# A minibinder against an SMI1 / KNR4 family protein

The target was a bacterial SMI1 / KNR4 family protein.

Target sequence: MISQETMNLLIKYFQDYPEFKGIPASSEEIKHAENILGIKFHDDYIEFIKKFGGASAGLDIHAFHNSTLIGKETVIELTQGFQKLLELYEQPMNKLYAISDDGSGNPILMDQQGHIFIYYHDSSEMEMLYESLENLFKETLLGE

Starting binder sequence: SEEERELFREVAVELLLAKNRVSDRLRENYEEFREDPELYAEFMEAYRRIKRLLNRLWRVFPAEGKEEELEELKEEAREIIEEVKEMERELR

A model of the two together, with the target as the first chain:
């Protein structure tokens, strides 16, 4: 669960800048995506996209109906792109989904514990960027 | 102040649109970038610079008492946007 303090900050941020959020995701869209991708989204990601949709808050976080100010790819499309990349390099990875990218073809992923990684396709290495969405928002919007 | 909040919005919109613009060019021109790695590196560096400016901007939220920082970010945003436009002329 995203803390109430962080959620209040996000609510204020998107009240000040409503053009940075998208259309809230429905439970039906979430279940559909989980079936297509063969994964389960983490509760923190679900909570975020159900309130703000695909939105820019420290990172461009993709969902189903993104703000016009971020890329239009859905989380389904980003994750399918990642899965195809894994097939090309014959690397087995399970239960990861792509919520963003770094603009150079390196997906930004989330796992079942809510950890956030970047996958470097050139070196086939993974690096943890944040322990959670909570940490991401604190480190970007709170300046730590 | 309201003026600072509006400046924050202005810079954020410009940087996000610039980031999307560079990302679109990277996707649309894959074949040309394969044949011109120096130009590819220029576009990648522009993308990274925009991301660094966005990171600096986000740390300014809630944009109170930060007018000098916001004005600096605005100028840097304008510079990178003009640089991107110039680089796009090399795509053909």
């Amino acid at each position: 669960m995203i803390s109430q303090e962080t959620m209040n900050l996000l609510i204020k941020y998107f009240q000040d800048y409503p053009e940075f959020k998208g259309i809230p995701a429905s439970s039906e869209e979430i279940k559909h995506a989980e079936n297509i991708l063969g994964i389960k989204f983490h509760d923190d990601y679900i909570e975020f996209i159900k309130k703000f949709g695909g939105a820019s808050a420290g990172l461009d976080i993709h969902a189903f109906h993104n703000s016009t100010l971020i890329g239009k790819e859905t989380v389904i499309e980003l994750t399918q792109g990642f899965q195809k990349l894994l097939e090309l390099y014959e690397q087995p990875m399970n239960k990861l989904y792509a919520i963003s990218d770094d603009g150079s073809g390196n997906p930004i992923l989330m796992d079942q514990q809510g950890h956030i990684f970047i996958y470097y396709h050139d070196s086939s290495e993974m690096e943890m960027l944040y322990e959670s969405l909570e940490n991401l928002f604190k480190e970007t919007l709170l300046g730590e | 102040s309201e003026e600072e909040r509006e400046l924050f919005r202005e810079v954020a919109v410009e940087l996000l649109l610039a980031k999307n613009r560079v990302s679109d060019r990277l996707r649309e021109n894959y074949e040309e970038f394969r044949e011109d790695p120096e130009l590819y590196a220029e576009f990648m560096e522009a993308y990274r610079r925009i991301k660094r400016l966005l990171n600096r901007l986000w740390r300014v939220f809630p944009a109170e008492g930060k007018e000098e920082e916001l004005e600096e970010l605005k100028e840097e945003a304008r510079e990178i946007i003009e640089e991107v436009k110039e680089m796009e002329r090399e795509l053909r």

All structures were computed, and each effect came from comparing predicted interfaces rather than from measurement.

## The first helix and target residues Y13 to F20

The first round changed the binder at two positions, V13->A and Y40->G, and predicted affinity turned out far lower. V13, on the first helix, had rested against target F20 and L69, while Y40, on the second, had only grazed target S104. The variant could not be placed reliably on the target. Lost hydrophobic contact or a helix loosened by glycine might have been responsible.

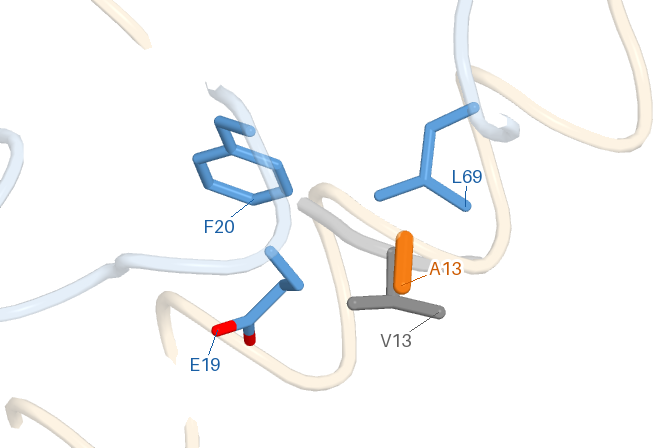
V13->A near target F20 and L69, with the old side chain in gray, the new one in orange and target residues in blue. Each close-up shows one of several predicted models, with close polar atoms joined by dashes; the description keeps to bonds found in a majority of the models.

With R9->Q, modelled binding worsened sharply. Arginine had formed a salt bridge with target E19 and a hydrogen bond to the backbone of target D16. Glutamine still lay against target Y17 and E19 and hydrogen-bonded to the latter, but lost the bridge and the backbone bond. The site probably rewarded arginine's charge and reach.

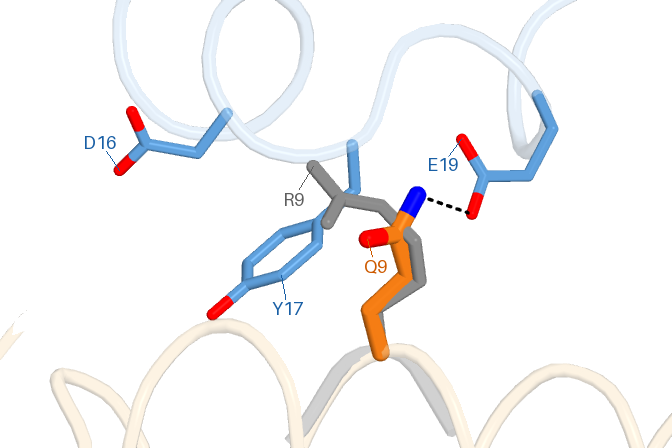
R9->Q with target D16, Y17 and E19.

The variant carrying R5->K and F8->Y was predicted to associate more readily than the starting design, and it became the current lead. Lysine formed a salt bridge with target D16, against which arginine had simply rested. Tyrosine preserved the ring contacts with target Y13 and Y17 and added a hydrogen bond to that same Y13. Either new polar contact could have supplied the gain.

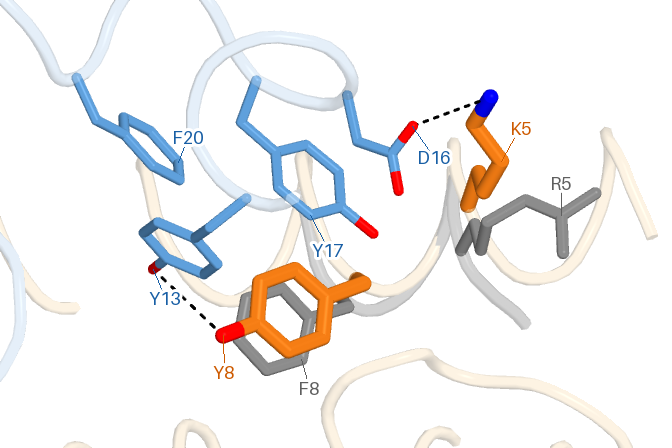
R5->K and F8->Y with target Y13, D16 and Y17.

## Contacts around target E139, S56 and D60

Bearing R59->E, the binder was expected to bind far less strongly than the current lead. R59, on the second helix, had donated a hydrogen bond to the backbone of target E139. Glutamate stayed against target G143 but could not donate that bond, and its charge may have been unwelcome near an acidic residue. Binder Y47 also lost a hydrogen bond to the backbone of target G103.

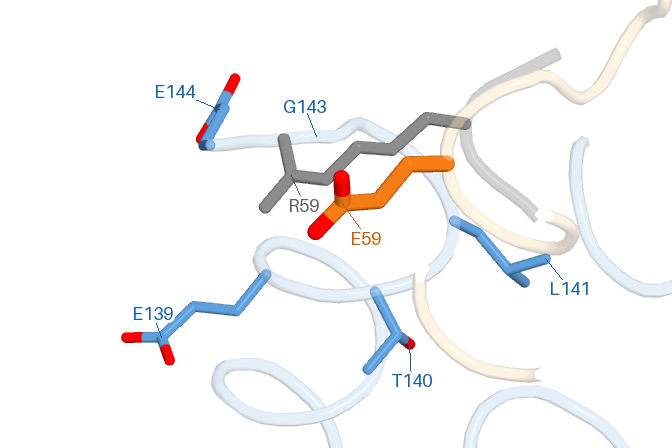
R59->E with target E139, G143 and E144.

The sequence containing L16->W and R59->N bound much more loosely in the prediction. Leucine had fitted among target F20, S56 and L69; tryptophan gained a hydrogen bond to the serine but left the phenylalanine. Binder V13 lost its contacts too, suggesting that the bulky ring displaced the helix. Asparagine gave up the bond to the target E139 backbone, so neither change could be blamed alone.

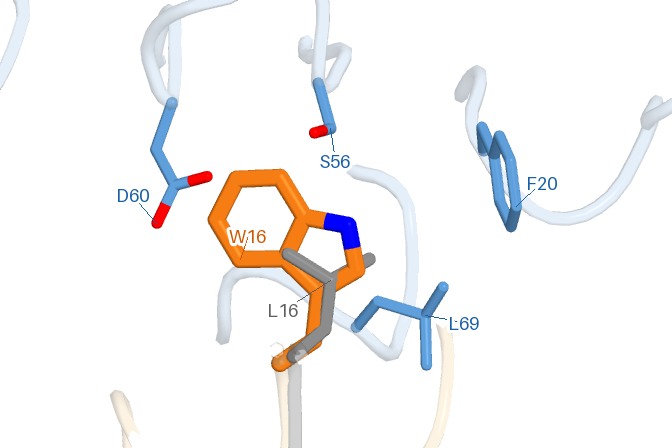
L16->W among target F20, S56, D60 and L69.

Predicted affinity following K19->V turned out far lower. Lysine had reached from the first helix to form a salt bridge with target D60, whereas the short, uncharged valine found no lasting partner. Binder V13 also slipped off target F20, so the charge pair may have helped to seat the neighbouring hydrophobic face.

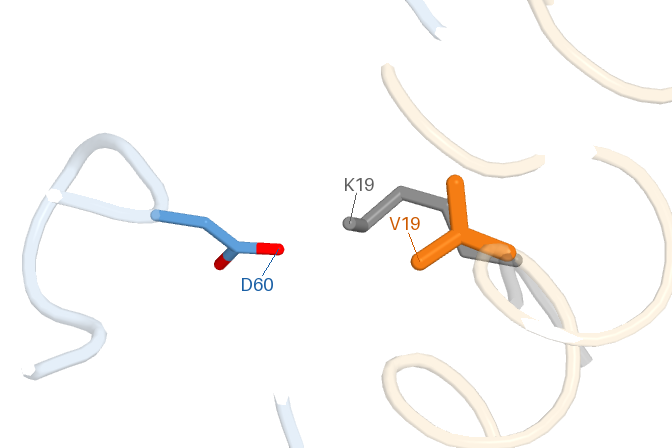
K19->V with target D60.

## The binder's loop and nearby W58

With F61->Y, computed binding improved, and the change joined K5 and Y8 in the current lead. In the loop after the second helix, phenylalanine had touched target L9, K12, Y13 and Y17. Tyrosine lay against target Y13, D16, Y17 and L141 and hydrogen-bonded to the aspartate. Its hydroxyl probably supplied a polar anchor while the ring maintained aromatic packing.

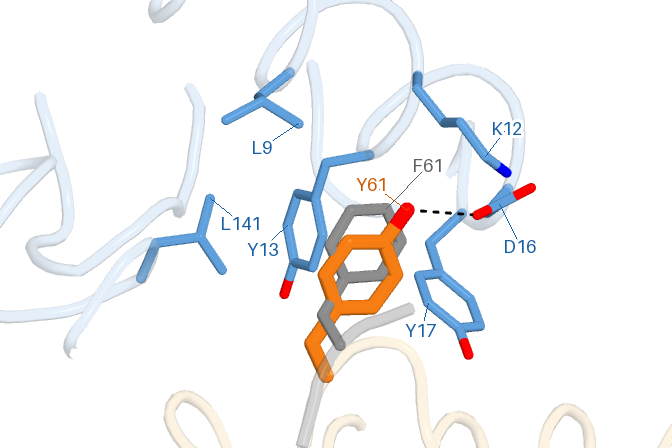
F61->Y among target Y13, D16, Y17 and L141.

The variant with S23->L and W58->Q was predicted to associate less readily than the current lead. Leucine settled against target G103, which serine had only brushed. At position 58, a hydrogen bond to the backbone of target G58 replaced tryptophan's packing against target G58 and L141. Losing the broad ring plausibly outweighed both additions, although the changes were not tested separately.

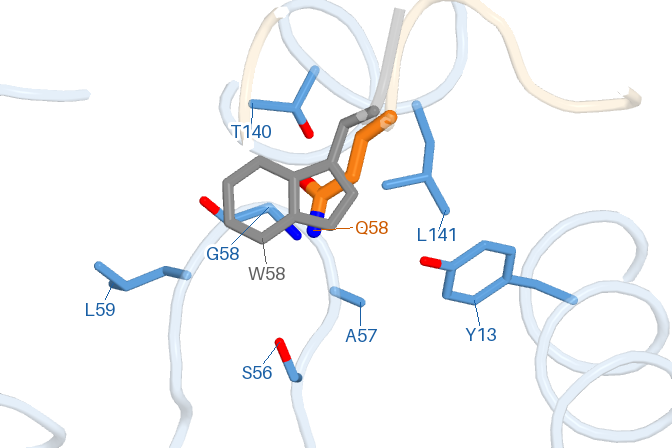
W58->Q with target Y13, G58 and L141.

## The middle of the first helix

Bearing K19->F, the binder was modelled as binding far less strongly. The ring merely skimmed target D60, where lysine had made a salt bridge, and new contacts from binder N20 and Y61 did not compensate. Since both small and large nonpolar replacements had fared poorly, positive charge was the likely requirement.

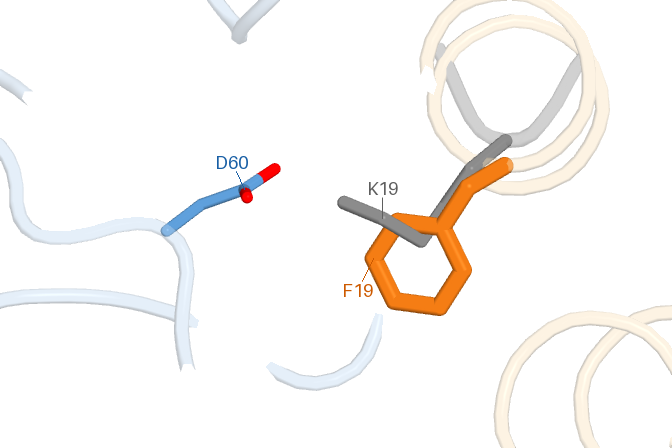
K19->F with target D60.

The sequence containing L16->I was predicted to bind more loosely. Isoleucine retained contact with target F20 and L69 but no longer met target S56. The two side chains share a size and differ in where they branch, so this site appeared to select for shape as well as hydrophobicity.

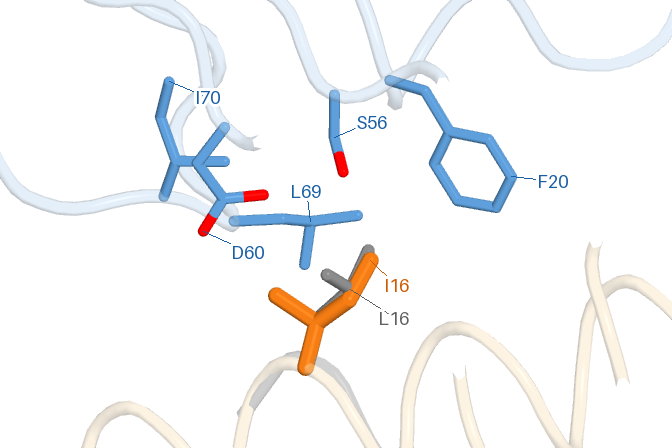
L16->I among target F20, S56 and L69.

## The second helix and the target loop from D102 to S104

Computed affinity following Y47->R turned out about the same, and the current lead kept its tyrosine. That ring had covered target D102 and G103 and hydrogen-bonded to the backbone of the former; arginine directed both its packing and its bond to target G103. The exposed backbone of this loop seemed to accept either partner.

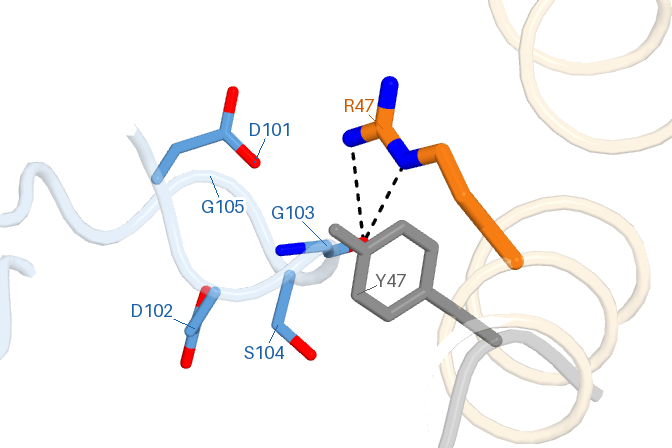
Y47->R beside target D102, G103 and S104.

With M44->N and Y61->V, predicted binding worsened greatly. Asparagine traded methionine's packing against target S104 for a hydrogen bond. In the binder's loop, valine reached only target Y13, abandoning target D16, Y17 and L141, and binder K5 lost its backbone hydrogen bond with target Y17. The wider losses pointed to position 61, though this round could not separate the two changes.

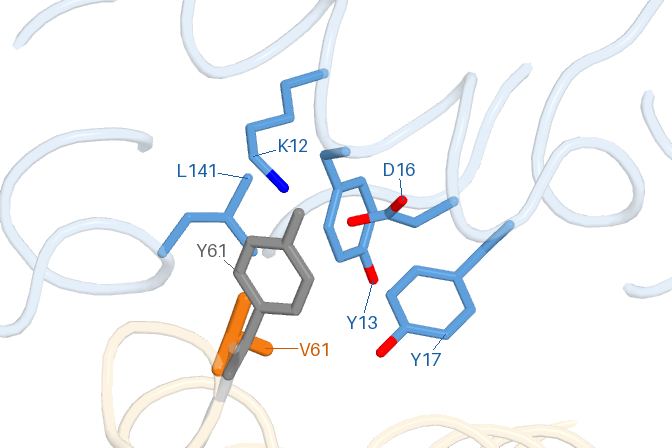
Y61->V with target Y13, D16, Y17 and L141.

## Both helices and the target surface around F20

The variant combining A12->M and N55->Q was predicted to associate more readily, and both changes entered the current lead. Methionine touched target F20, as alanine had, perhaps covering the ring more fully. Neither residue at position 55 held a steady contact with the target. Elsewhere, binder W58 gained target A57 and binder Y61 gained target L9. These contacts did not establish which change mattered.

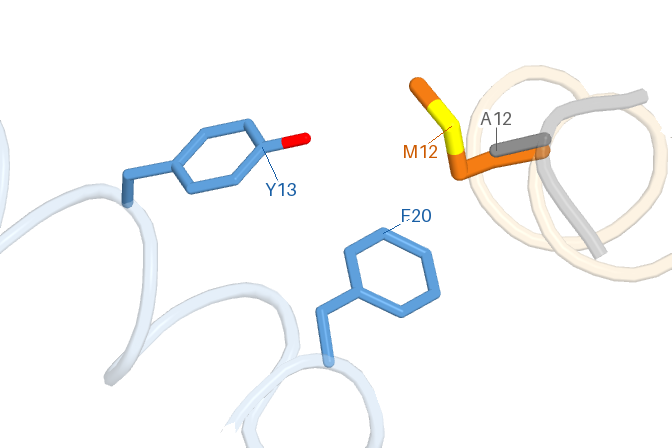
A12->M with target Y13 and F20.

Bearing R59->L and Y61->N, the binder was expected to bind far less strongly than the new lead. Leucine could not replace arginine's hydrogen bond to the target E139 backbone. Asparagine touched only target Y13, whereas tyrosine had also reached target L9, D16 and Y17 and bonded to target D16 and the target Y13 backbone. Two likely anchors had thus been weakened at once.

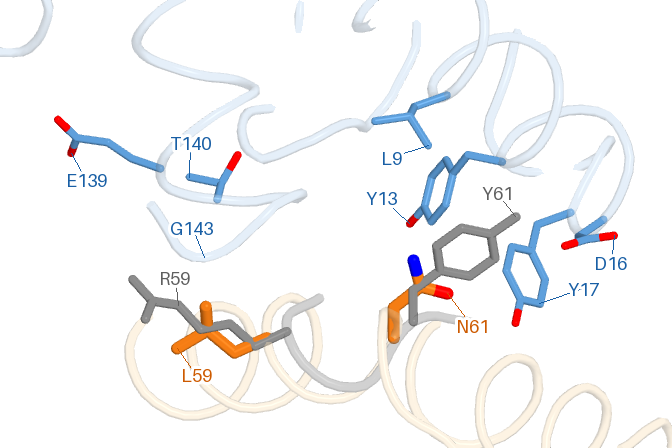
R59->L and Y61->N with target Y13, D16, Y17 and E139.

The sequence containing L16->Y and N20->L was computed to bind much more loosely. Tyrosine made hydrogen bonds to target S56 and D60 but lost target F20, and binder V13 lost its packing, as in the round with tryptophan at position 16. Leucine at position 20 forfeited asparagine's bond to the target L69 backbone and its contact with target I70. The new bonds apparently could not repay the combined losses.

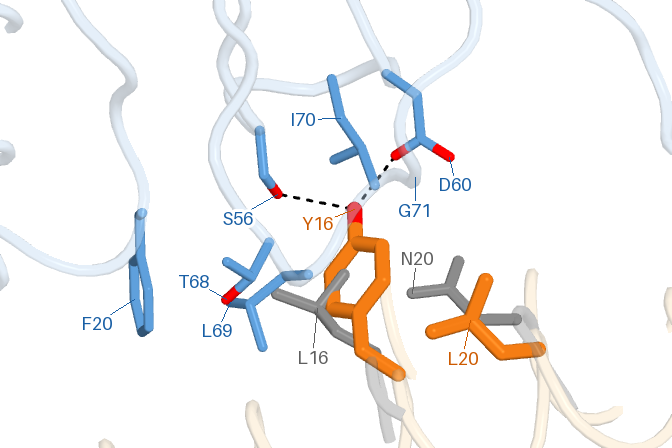
L16->Y and N20->L with target F20, S56, D60, L69 and I70.

## The binder's loop against target Y13 and D16

Predicted affinity following R27->F and Y61->L turned out far lower. R27 had only grazed target E73, and phenylalanine made no lasting contact. Leucine kept just target Y13 among tyrosine's partners, while binder K5 parted from target Y17 and binder W58 lost its hydrogen bond to target Y13. The loop change seemed the likelier cause, though it was not isolated.

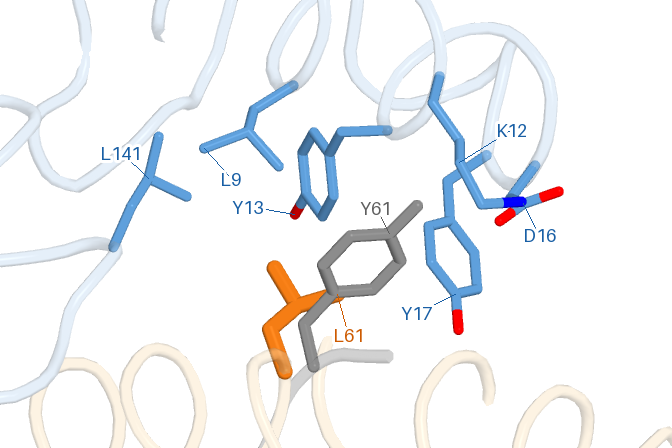
Y61->L with target L9, Y13, D16 and Y17.

With Y61->H alone, modelled binding worsened. Histidine lay against target Y13 and L141 but reproduced neither of tyrosine's hydrogen bonds and missed target L9, D16 and Y17. Binder K5 and V13 lost contacts as well. A polar ring was apparently insufficient without tyrosine's length.

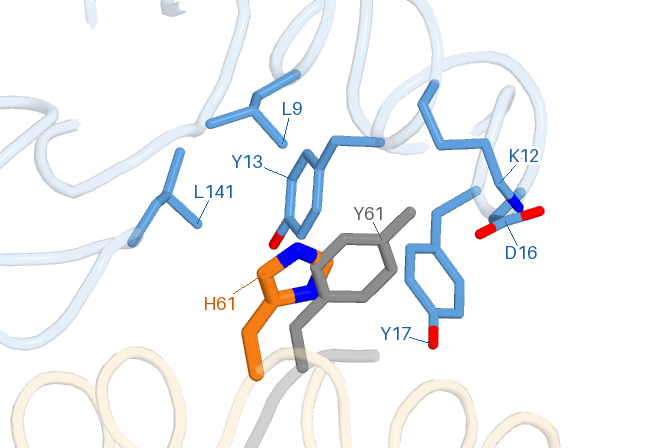
Y61->H with target Y13, D16, Y17 and L141.

The variant with Y40->F and Y61->T was predicted to associate far less readily than the current lead. Position 40 lost only a glancing contact with target S104. Threonine, however, lost all of tyrosine's contacts and scarcely reached target L141, while binder K5, V13 and L16 each shed a packing partner. As in the other paired rounds that shortened position 61, the loop was the probable but unproven cause.

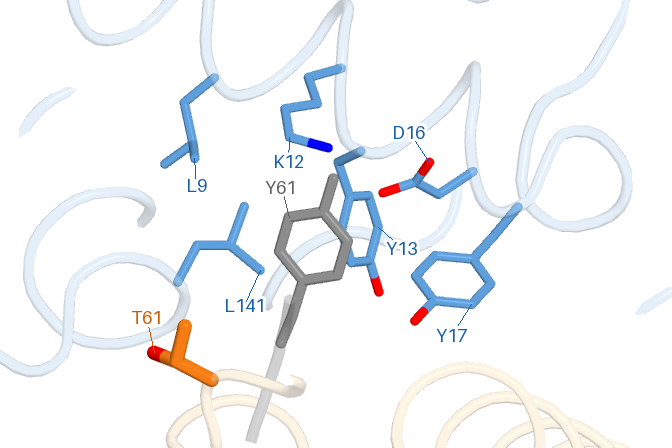
Y61->T with target Y13, D16, Y17 and L141.

## The interface as a whole

The best design carried R5->K, F8->Y, A12->M, N55->Q and F61->Y. It was predicted to bind far better than the starting design, and its interface was modelled with confidence.

Final binder sequence: SEEEKELYREVMVELLLAKNRVSDRLRENYEEFREDPELYAEFMEAYRRIKRLLQRLWRVYPAEGKEEELEELKEEAREIIEEVKEMERELR

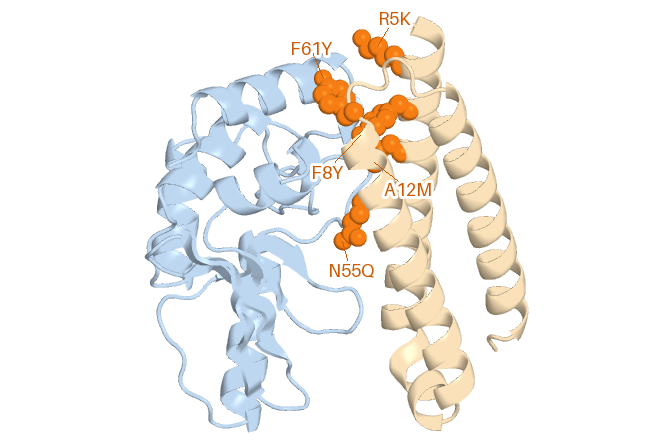
The final complex, with the target in pale blue, the binder in pale orange and side chains that differ from the start as orange spheres.

The predictions favored a first helix with a hydrophobic centre, in which binder M12, V13, L16 and L17 covered target F20 and L69. Around it, binder K5, R9 and K19 paired with target D16, E19 and D60, respectively. Tyrosines at binder positions 8 and 61 combined ring packing against target Y13 and Y17 with hydrogen bonding, and binder W58 laid a broad ring over target A57 and G58. Hydrogen-bond donors at binder N20 and R59 engaged the target backbone, while position 47 tolerated tyrosine or arginine.

The predictions argued against removing the positive charge at binder positions 9, 19 or 59, altering the branching at 16, or shortening the tyrosine at 61. Paired changes also cautioned against large rings at 16 and against replacing binder V13, N20 or W58. New hydrogen bonds were favored where the existing packing largely survived, and generally disfavored where they came at its expense.